Fitting a minibinder to the end of a phosphatase helix

A helix that ends among small residues offers a binder little to grip. Glycine and alanine leave shallow surfaces and exposed backbone, which must be covered closely without stranding polar groups or clashing with nearby charges. Such a site was the subject here, on the DSP-PTPase phosphatase fused to NAD+ kinase domain-containing protein of a Marinimicrobia bacterium.

Target sequence: MELEHIVNYRKVSDTISTAGQPTRSELELLSEKGFETVVNIAMDDSDGAIPEEEAILTGYGLEYHHIPVVWENPQQYQLGQFFDLMDTKKEEKTFVHCAKNYRVSAFMYLYYILRLGLDEKHAKGVMLPDWNPDQTWTDFIQTALNQA

Starting sequence of the 64-residue binder: MSSEERREFFREQMEILAKLMSEARERGDDELWRALLRIVRAVVKASGIPPKELYRVFRRYYRF

Predicted starting complex, target first:
Amino acid sequence: MELEHIVNYRKVSDTISTAGQPTRSELELLSEKGFETVVNIAMDDSDGAIPEEEAILTGYGLEYHHIPVVWENPQQYQLGQFFDLMDTKKEEKTFVHCAKNYRVSAFMYLYYILRLGLDEKHAKGVMLPDWNPDQTWTDFIQTALNQA
Amino acid sequence: MSSEERREFFREQMEILAKLMSEARERGDDELWRALLRIVRAVVKASGIPPKELYRVFRRYYRF
Repeated sequence: MELEHIVNYRKVSDTISTAGQPTRSELELLSEKGFETVVNIAMDDSDGAIPEEEAILTGYGLEYHHIPVVWENPQQYQLGQFFDLMDTKKEEKTFVHCAKNYRVSAFMYLYYILRLGLDEKHAKGVMLPDWNPDQTWTDFIQTALNQA
Repeated sequence: MSSEERREFFREQMEILAKLMSEARERGDDELWRALLRIVRAVVKASGIPPKELYRVFRRYYRF
């Protein structure tokens, strides 16, 4: 019934919400709440992954995009794919998720600072509060910031 | 047009669009598929009918 019950849900802007993996019934809720596009950056074998997610969402009239980011080895080219995709969705109500909103927190932070040009204070505001990235994700973020 | 005639018209549109989208997906015509999906959403919005009712019809005919 309520979006806020989705794992680690955040409303980031009027058009973007982020979260961890929705349940099957929560996928239908996205359509009822007016979302138009779902971006999933978890792997197909992540905790709570739904093999039929694309079919379910398409059946409720949502567009689905999947950029499978390996937790232990995120790739800079995937960040570029994500940026290009999000640029095409600026006028759509978009739901961005992974398993727990940690991958998404990193990708959205980088999108806000590197592609949208917001300052670090505002870009940090899109992340889960108090997320403490491990060395892999710290290095990934720093590499992206250094290559800008 | 009566309320029921209007509902039937929009159900027919869902069936047609679902079949067209299925064909587009099966051919790998992603551009057409996305254009048809935008039309599906517009039709549902314009209908004033609860989206759940129309998407139930869509799901019946769309080949995943």

All structures described here were computed rather than measured, as was every gain, loss or tie in affinity. Each candidate carried mutations in the binder and was compared with the reference, the best design up to that point.

The target's helix presented A55, T58, G59 and Y60, then turned through G61 into a strand bearing E63. The starting binder met this surface with its second and third helices and its C-terminal tail.

The first candidate, Y62I, had a far firmer predicted hold than the starting design. The tail tyrosine had rested on the target's T58, whereas isoleucine found no steady partner. Elsewhere, binder R25 gained a salt bridge to target E54, R34 reached target H65, and L37 settled against target T58. The benefit therefore seemed indirect, perhaps from an adjusted fit. This candidate became the reference.

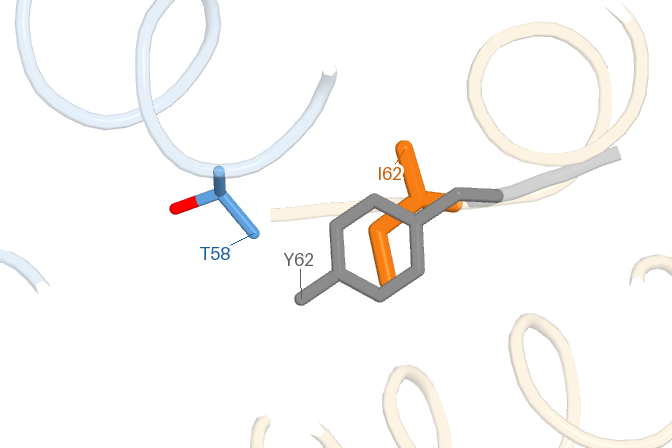
Y62I beside target T58, with the old side chain gray, the new one orange and the target's residues blue. Dashes in these pictures mark polar contacts in a single prediction; the description keeps to bonds found in a majority of the models.

For I49V/F58N, the predicted outcome was a large loss of affinity. No reliable complex emerged from the modelling. Binder I49, in a loop, had made no lasting contact, but F58, in the third helix, had covered the target's T58 and G59. That made the phenylalanine the likelier cause, though this pair could not establish it.

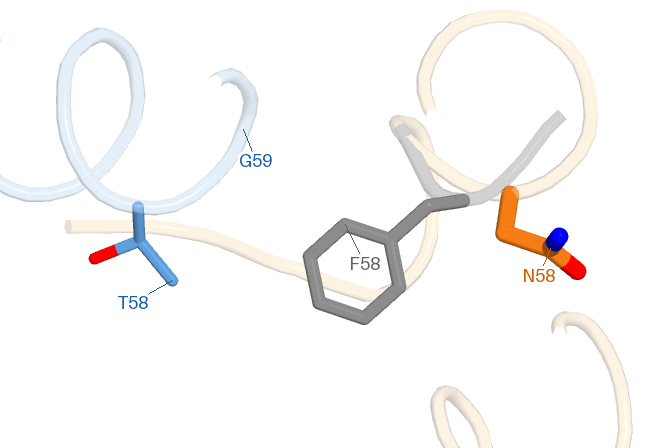
F58N laid onto the earlier pose, with target T58 and G59.

The R34M/L37I mutant was classed as strongly affinity-reducing in the prediction. Its position on the target became uncertain. In the second helix, R34 had touched target H65, and L37 had spanned target T58, G61 and E63. Methionine removed a charge and isoleucine moved a branch nearer the backbone, and either could have spoiled the fit.

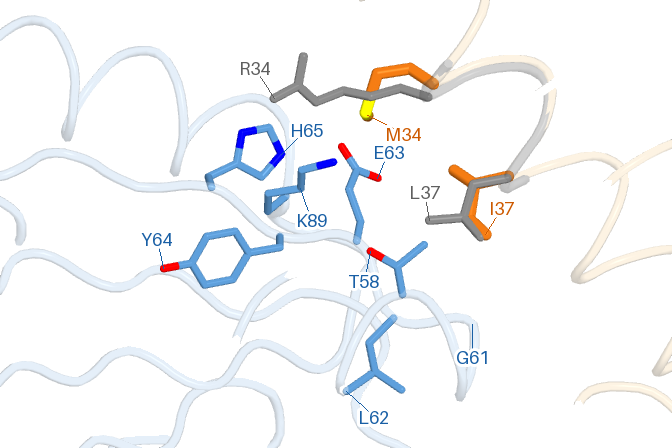
L37I and R34M laid onto the earlier pose, with target residues including T58, G61, E63 and H65.

Variant R38K/L54F/F58N gave a large predicted affinity loss. It too lacked a dependable binding mode. Binder R38 had formed a salt bridge with target E63 while lying near the like-charged K89, and binder L54 had no regular partner. Lysine preserved the charge, but F58N again withdrew the ring from target T58 and G59.

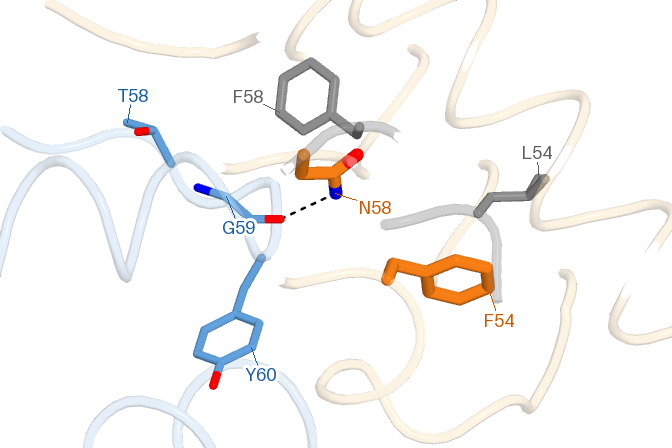
F58N and L54F, with target T58, G59 and Y60.

Judged against the reference, F58N alone had a far looser predicted hold. The binder could not be placed with confidence, so this mutation was enough by itself to account for both earlier results that included it. A glycine such as target G59 lets a broad nonpolar group approach the backbone closely. Short, polar asparagine probably could not supply that cover.

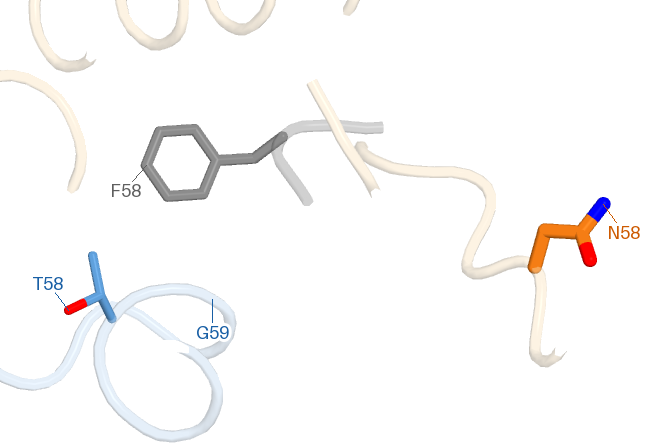
F58N laid onto the earlier pose, with target T58 and G59.

For R38K/R41Y/Y55F, the calculation returned a steep fall in affinity. No convincing arrangement was found. Besides the R38 salt bridge, the mutations affected R41, which had hydrogen-bonded to the backbone of target E36 and lain against G61, and Y55, which had leaned on target Y60 and G61. Their separate effects remained unknown.

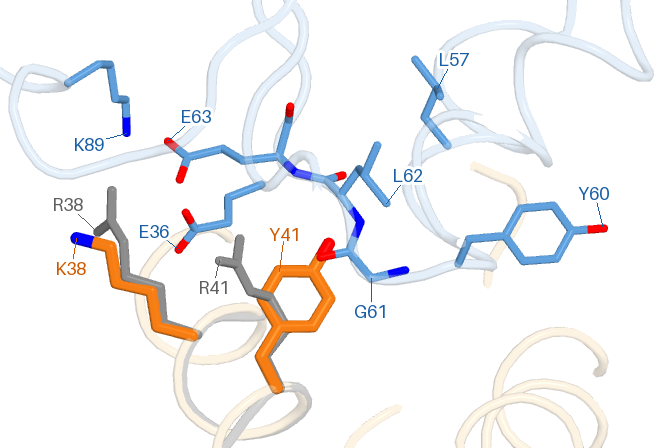
R41Y and R38K laid onto the earlier pose, with target residues including E36, G61, E63 and K89.

The K52L/Y55A mutant was predicted to be affinity-enhancing. Both positions lay in the third helix. Binder residue 52 traded a salt bridge with target E32 for nonpolar contact with I56. Residue 55 left target Y60 and G61 and merely grazed the target's A55, I56 and G59. The whole binder shifted, bringing its V40 onto target G61, P51 onto Y60 and R59 onto the target's A55, while R34 left target H65 and R38 left both E63 and K89. Removing the bulky tyrosine may have allowed this new seating, although neither mutation was tested alone. Both were carried forward.

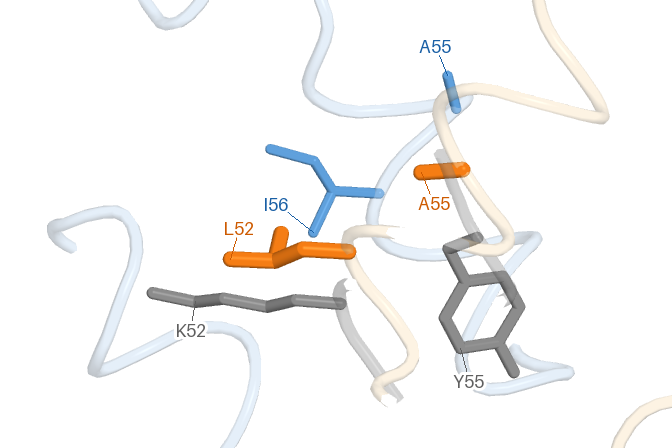
Y55A and K52L, the old binder laid onto the new pose, with target A55 and I56.

Variant V40H/P51L showed a predicted affinity loss. In the second helix, histidine replaced valine's contact on target G61 with hydrogen bonding to the backbone of T58 and G59. Leucine stayed on target Y60, as proline had. Binder A55 also reached Y60, but L37 slipped off target T58 and L52 off I56. The new polar bonding evidently did not offset the other changes.

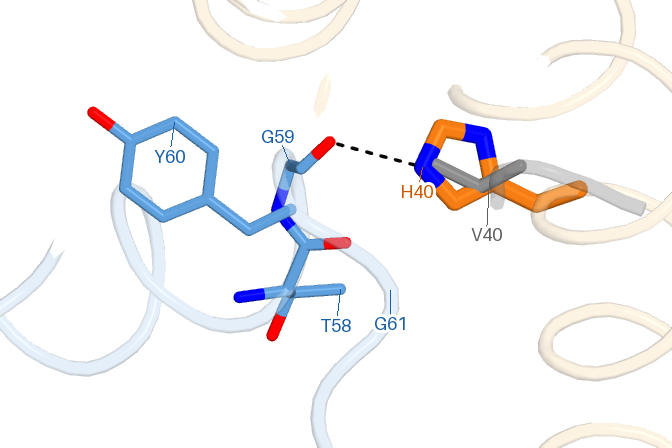
V40H, with target T58, G59, Y60 and G61.

Compared with the reference, R59E was modelled as holding more loosely. The arginine, in the third helix, had lain along the target's E52 and A55, and glutamate kept only the alanine contact. A shorter, negative side chain was plausibly a poor neighbor for the acidic E52.

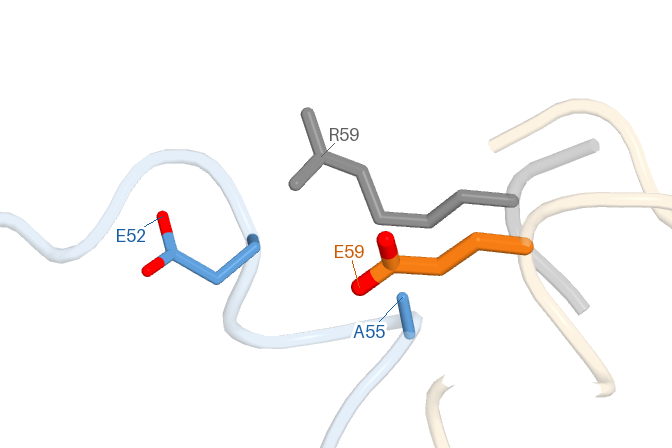
R59E, with target E52 and A55.

For F64A, the predicted result was a large drop in affinity. The terminal phenylalanine had covered the target's E54, A55 and T58, whereas alanine only brushed the target's P51. Binder M21 and I62 picked up contacts with target T58 and E54, respectively, but V40 left target G61 and R59 left the target's A55. The ring appeared to anchor the tail against the helix.

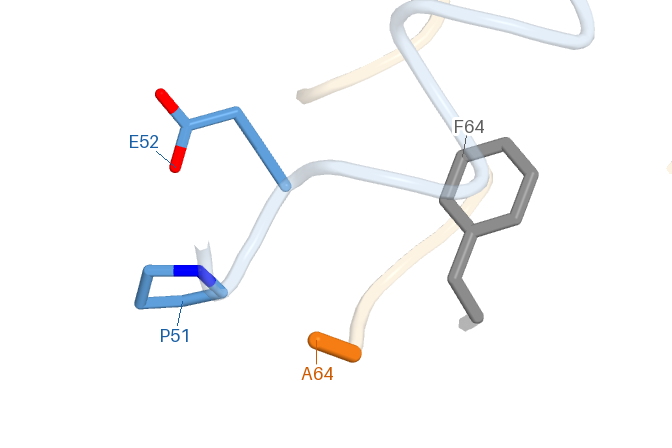
F64A, the old binder laid onto the new pose, with target P51 and E52.

The F58L mutant was computed to be roughly affinity-neutral. Leucine kept the contact with target T58 but not G59, and binder V44 gained one with target Y60. Set beside F58N, this suggested that nonpolar bulk mattered more than aromaticity. The reference kept its phenylalanine.

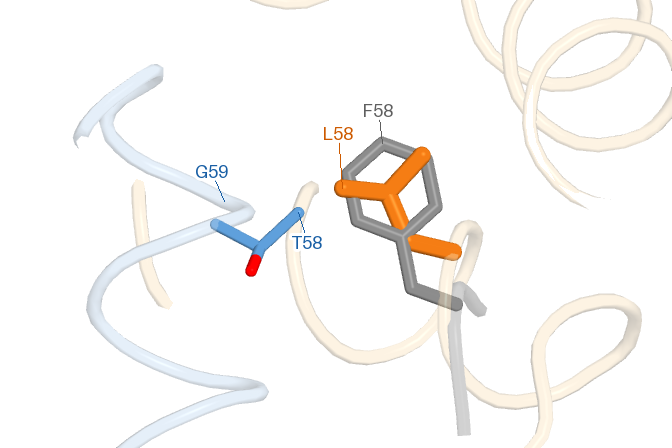
F58L, with target T58 and G59.

Variant R59Y came out near parity in predicted affinity. Tyrosine lay on the target's E52 and A55, just as arginine had. Binder R41 gained a hydrogen bond to the backbone of target F35 and binder A55 settled on G59 and Y60, while R34, L52 and F64 lost contact with target E63, I56 and T58, respectively. Positive charge thus seemed dispensable at position 59 if a large, nonacidic side chain took its place. The mutation was not retained.

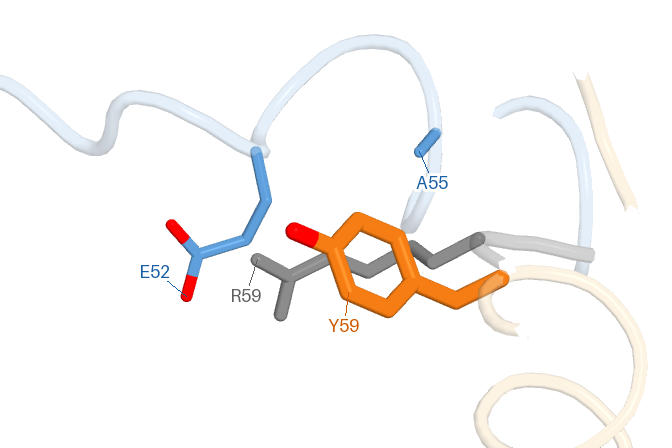
R59Y, the old binder laid onto the new pose, with target E52 and A55.

Against the reference, the L37T variant's predicted hold was looser. Threonine still met target G61 and E63 but no longer reached T58. Binder M21 moved onto that residue and binder A55 onto target Y60, while F64 left T58 and L52 left target I56. A smaller, more polar side chain probably filled the space over the turn less well.

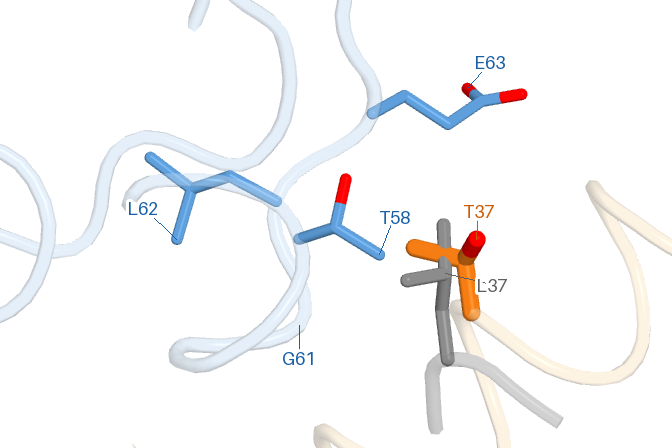
L37T, with target T58, G61, L62 and E63.

For R34N, the predicted outcome was reduced affinity. Arginine had lain against target E63, which asparagine scarcely reached. Length and positive charge both plausibly suited this acidic spot on the strand.

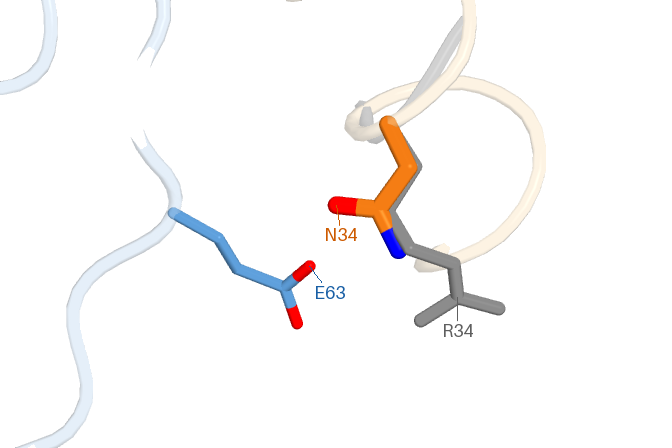
R34N, with target E63.

The V40Q/L52E/I62Y mutant was classed as affinity-enhancing by the calculation. Glutamine exchanged valine's contact on target G61 for hydrogen bonding to the backbone of T58 and G59. The binder's new E52 gave up target I56 and only skimmed Y60. The restored Y62, unlike isoleucine, engaged the target, hydrogen-bonding to E54 and lying across its E54, A55 and T58. Binder W33 gained target E63 and binder A55 gained G59 and Y60, while L37 left T58 and F64 left the target's A55 and T58.

Carbonyls at the end of a helix lack their usual partners, so glutamine's amide was a natural match. Yet histidine had made similar bonds in a candidate predicted to be weaker, and no single mutation could be credited here. Tyrosine's return suggested that its value depended on the surrounding fit. All three mutations entered the reference.

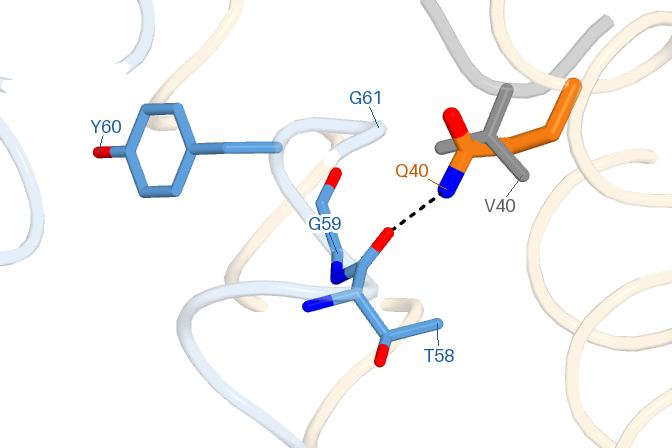
V40Q, with target T58, G59, Y60 and G61.

Variant L37I/P51L/F58N brought a large predicted affinity loss. Its docking could not be resolved. Binder L37 had covered target G61 and E63, P51 had met Y60, and F58 had covered T58 and G59. Given its earlier effect alone, F58N was a likely cause.

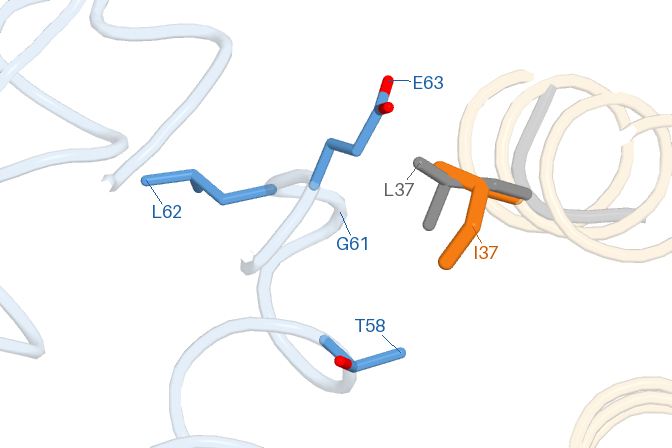
L37I laid onto the earlier pose, with target T58, G61, L62 and E63.

Judged against the reference, L37F/A55S/F58W had a much looser predicted hold. Phenylalanine extended position 37 onto target T58 and L62. Tryptophan added the target's A55 and a hydrogen bond to T58, and F64 also regained that alanine. Serine kept target G59 but lost Y60. Meanwhile binder W33 left target E63, and R34 lost its salt bridge there along with its proximity to K89. The larger rings may have gained their contacts by displacing better ones.

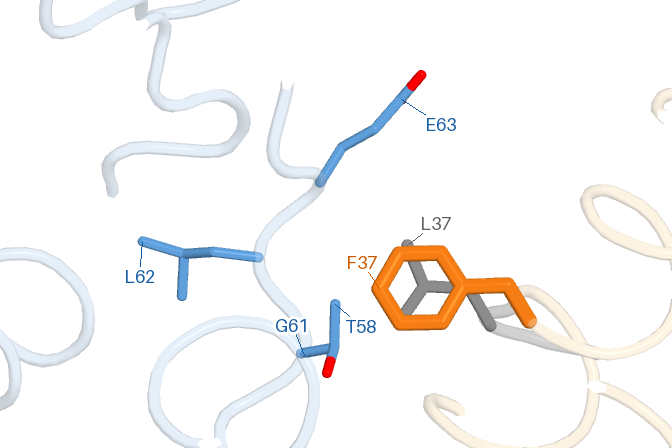
L37F, with target T58, G61, L62 and E63.

For M14F/W33T, a large loss of affinity was predicted. Position 14, in the first helix, only grazed target G59 with either side chain. In the second helix, W33 had covered target T58 and E63, and threonine kept neither. Binder L37 gained target L62, while Y62 stopped lying against target E54. Loss of the indole was the more apparent explanation, though it was not isolated.

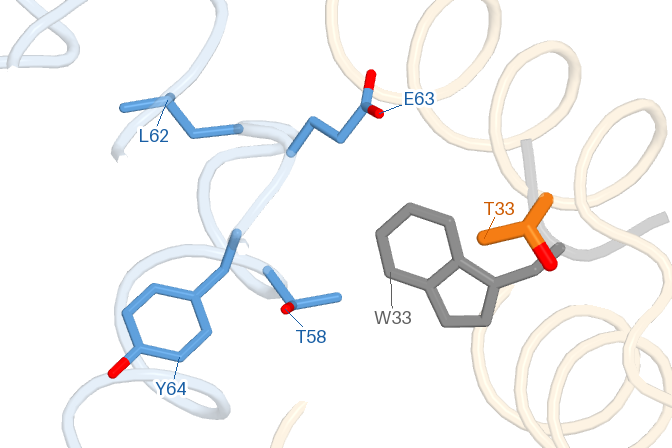
W33T, with target T58, L62, E63 and Y64.

The L37H/A55R mutant was computed to be strongly affinity-reducing. No trustworthy complex was obtained. Histidine put a polar ring where leucine had covered target G61 and E63, and arginine put a long charged chain where alanine had fitted against target G59 and Y60. Either could have disrupted the close approach.

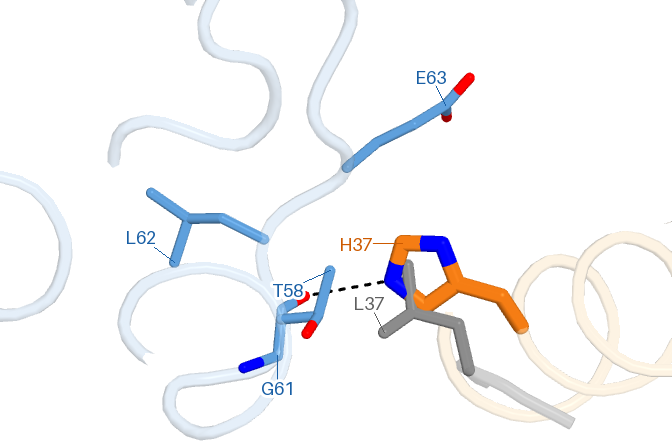
L37H laid onto the earlier pose, with target T58, G61, L62 and E63.

The best design overall was therefore the V40Q/L52E/I62Y candidate. It differed from the start by V40Q/K52E/Y55A, had a confidently modelled interface, and was predicted to bind far better.

Final sequence: MSSEERREFFREQMEILAKLMSEARERGDDELWRALLRIQRAVVKASGIPPEELARVFRRYYRF

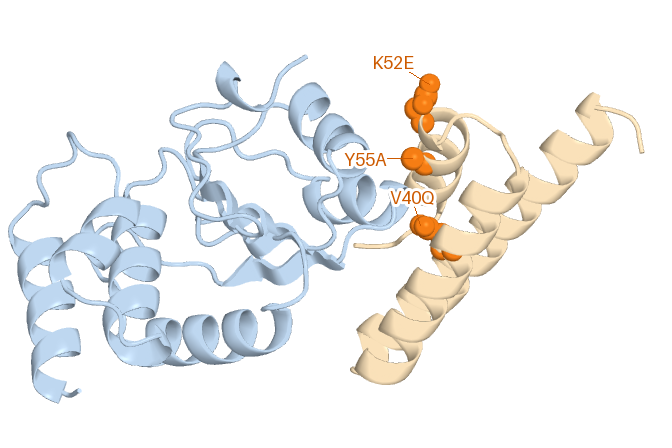
The final complex, with the target pale blue, the binder pale orange and side chains that differ from the start as orange spheres.

The predictions favored close, largely nonpolar cover of the target's helix end and turn. Binder position 58 needed a substantial hydrophobic side chain on target T58, either phenylalanine or leucine, and position 37 did best with leucine over target G61 and E63. A ring at 64 mattered when tested alone, while support for W33 and for a small residue at 55 came only from combined mutations.

Around that core, the favored design used binder Q40 and R41 to bond to the target's backbone at T58, G59 and G61, R25 and Y62 to engage target E54, and R34 to pair with target E63. Position 59 accepted arginine or tyrosine. The predictions disfavored asparagine at 58 or 34, threonine at 37, glutamate at 59 and alanine at 64, and gave no assured reward for extra contacts or hydrogen bonds that came at the expense of the existing fit.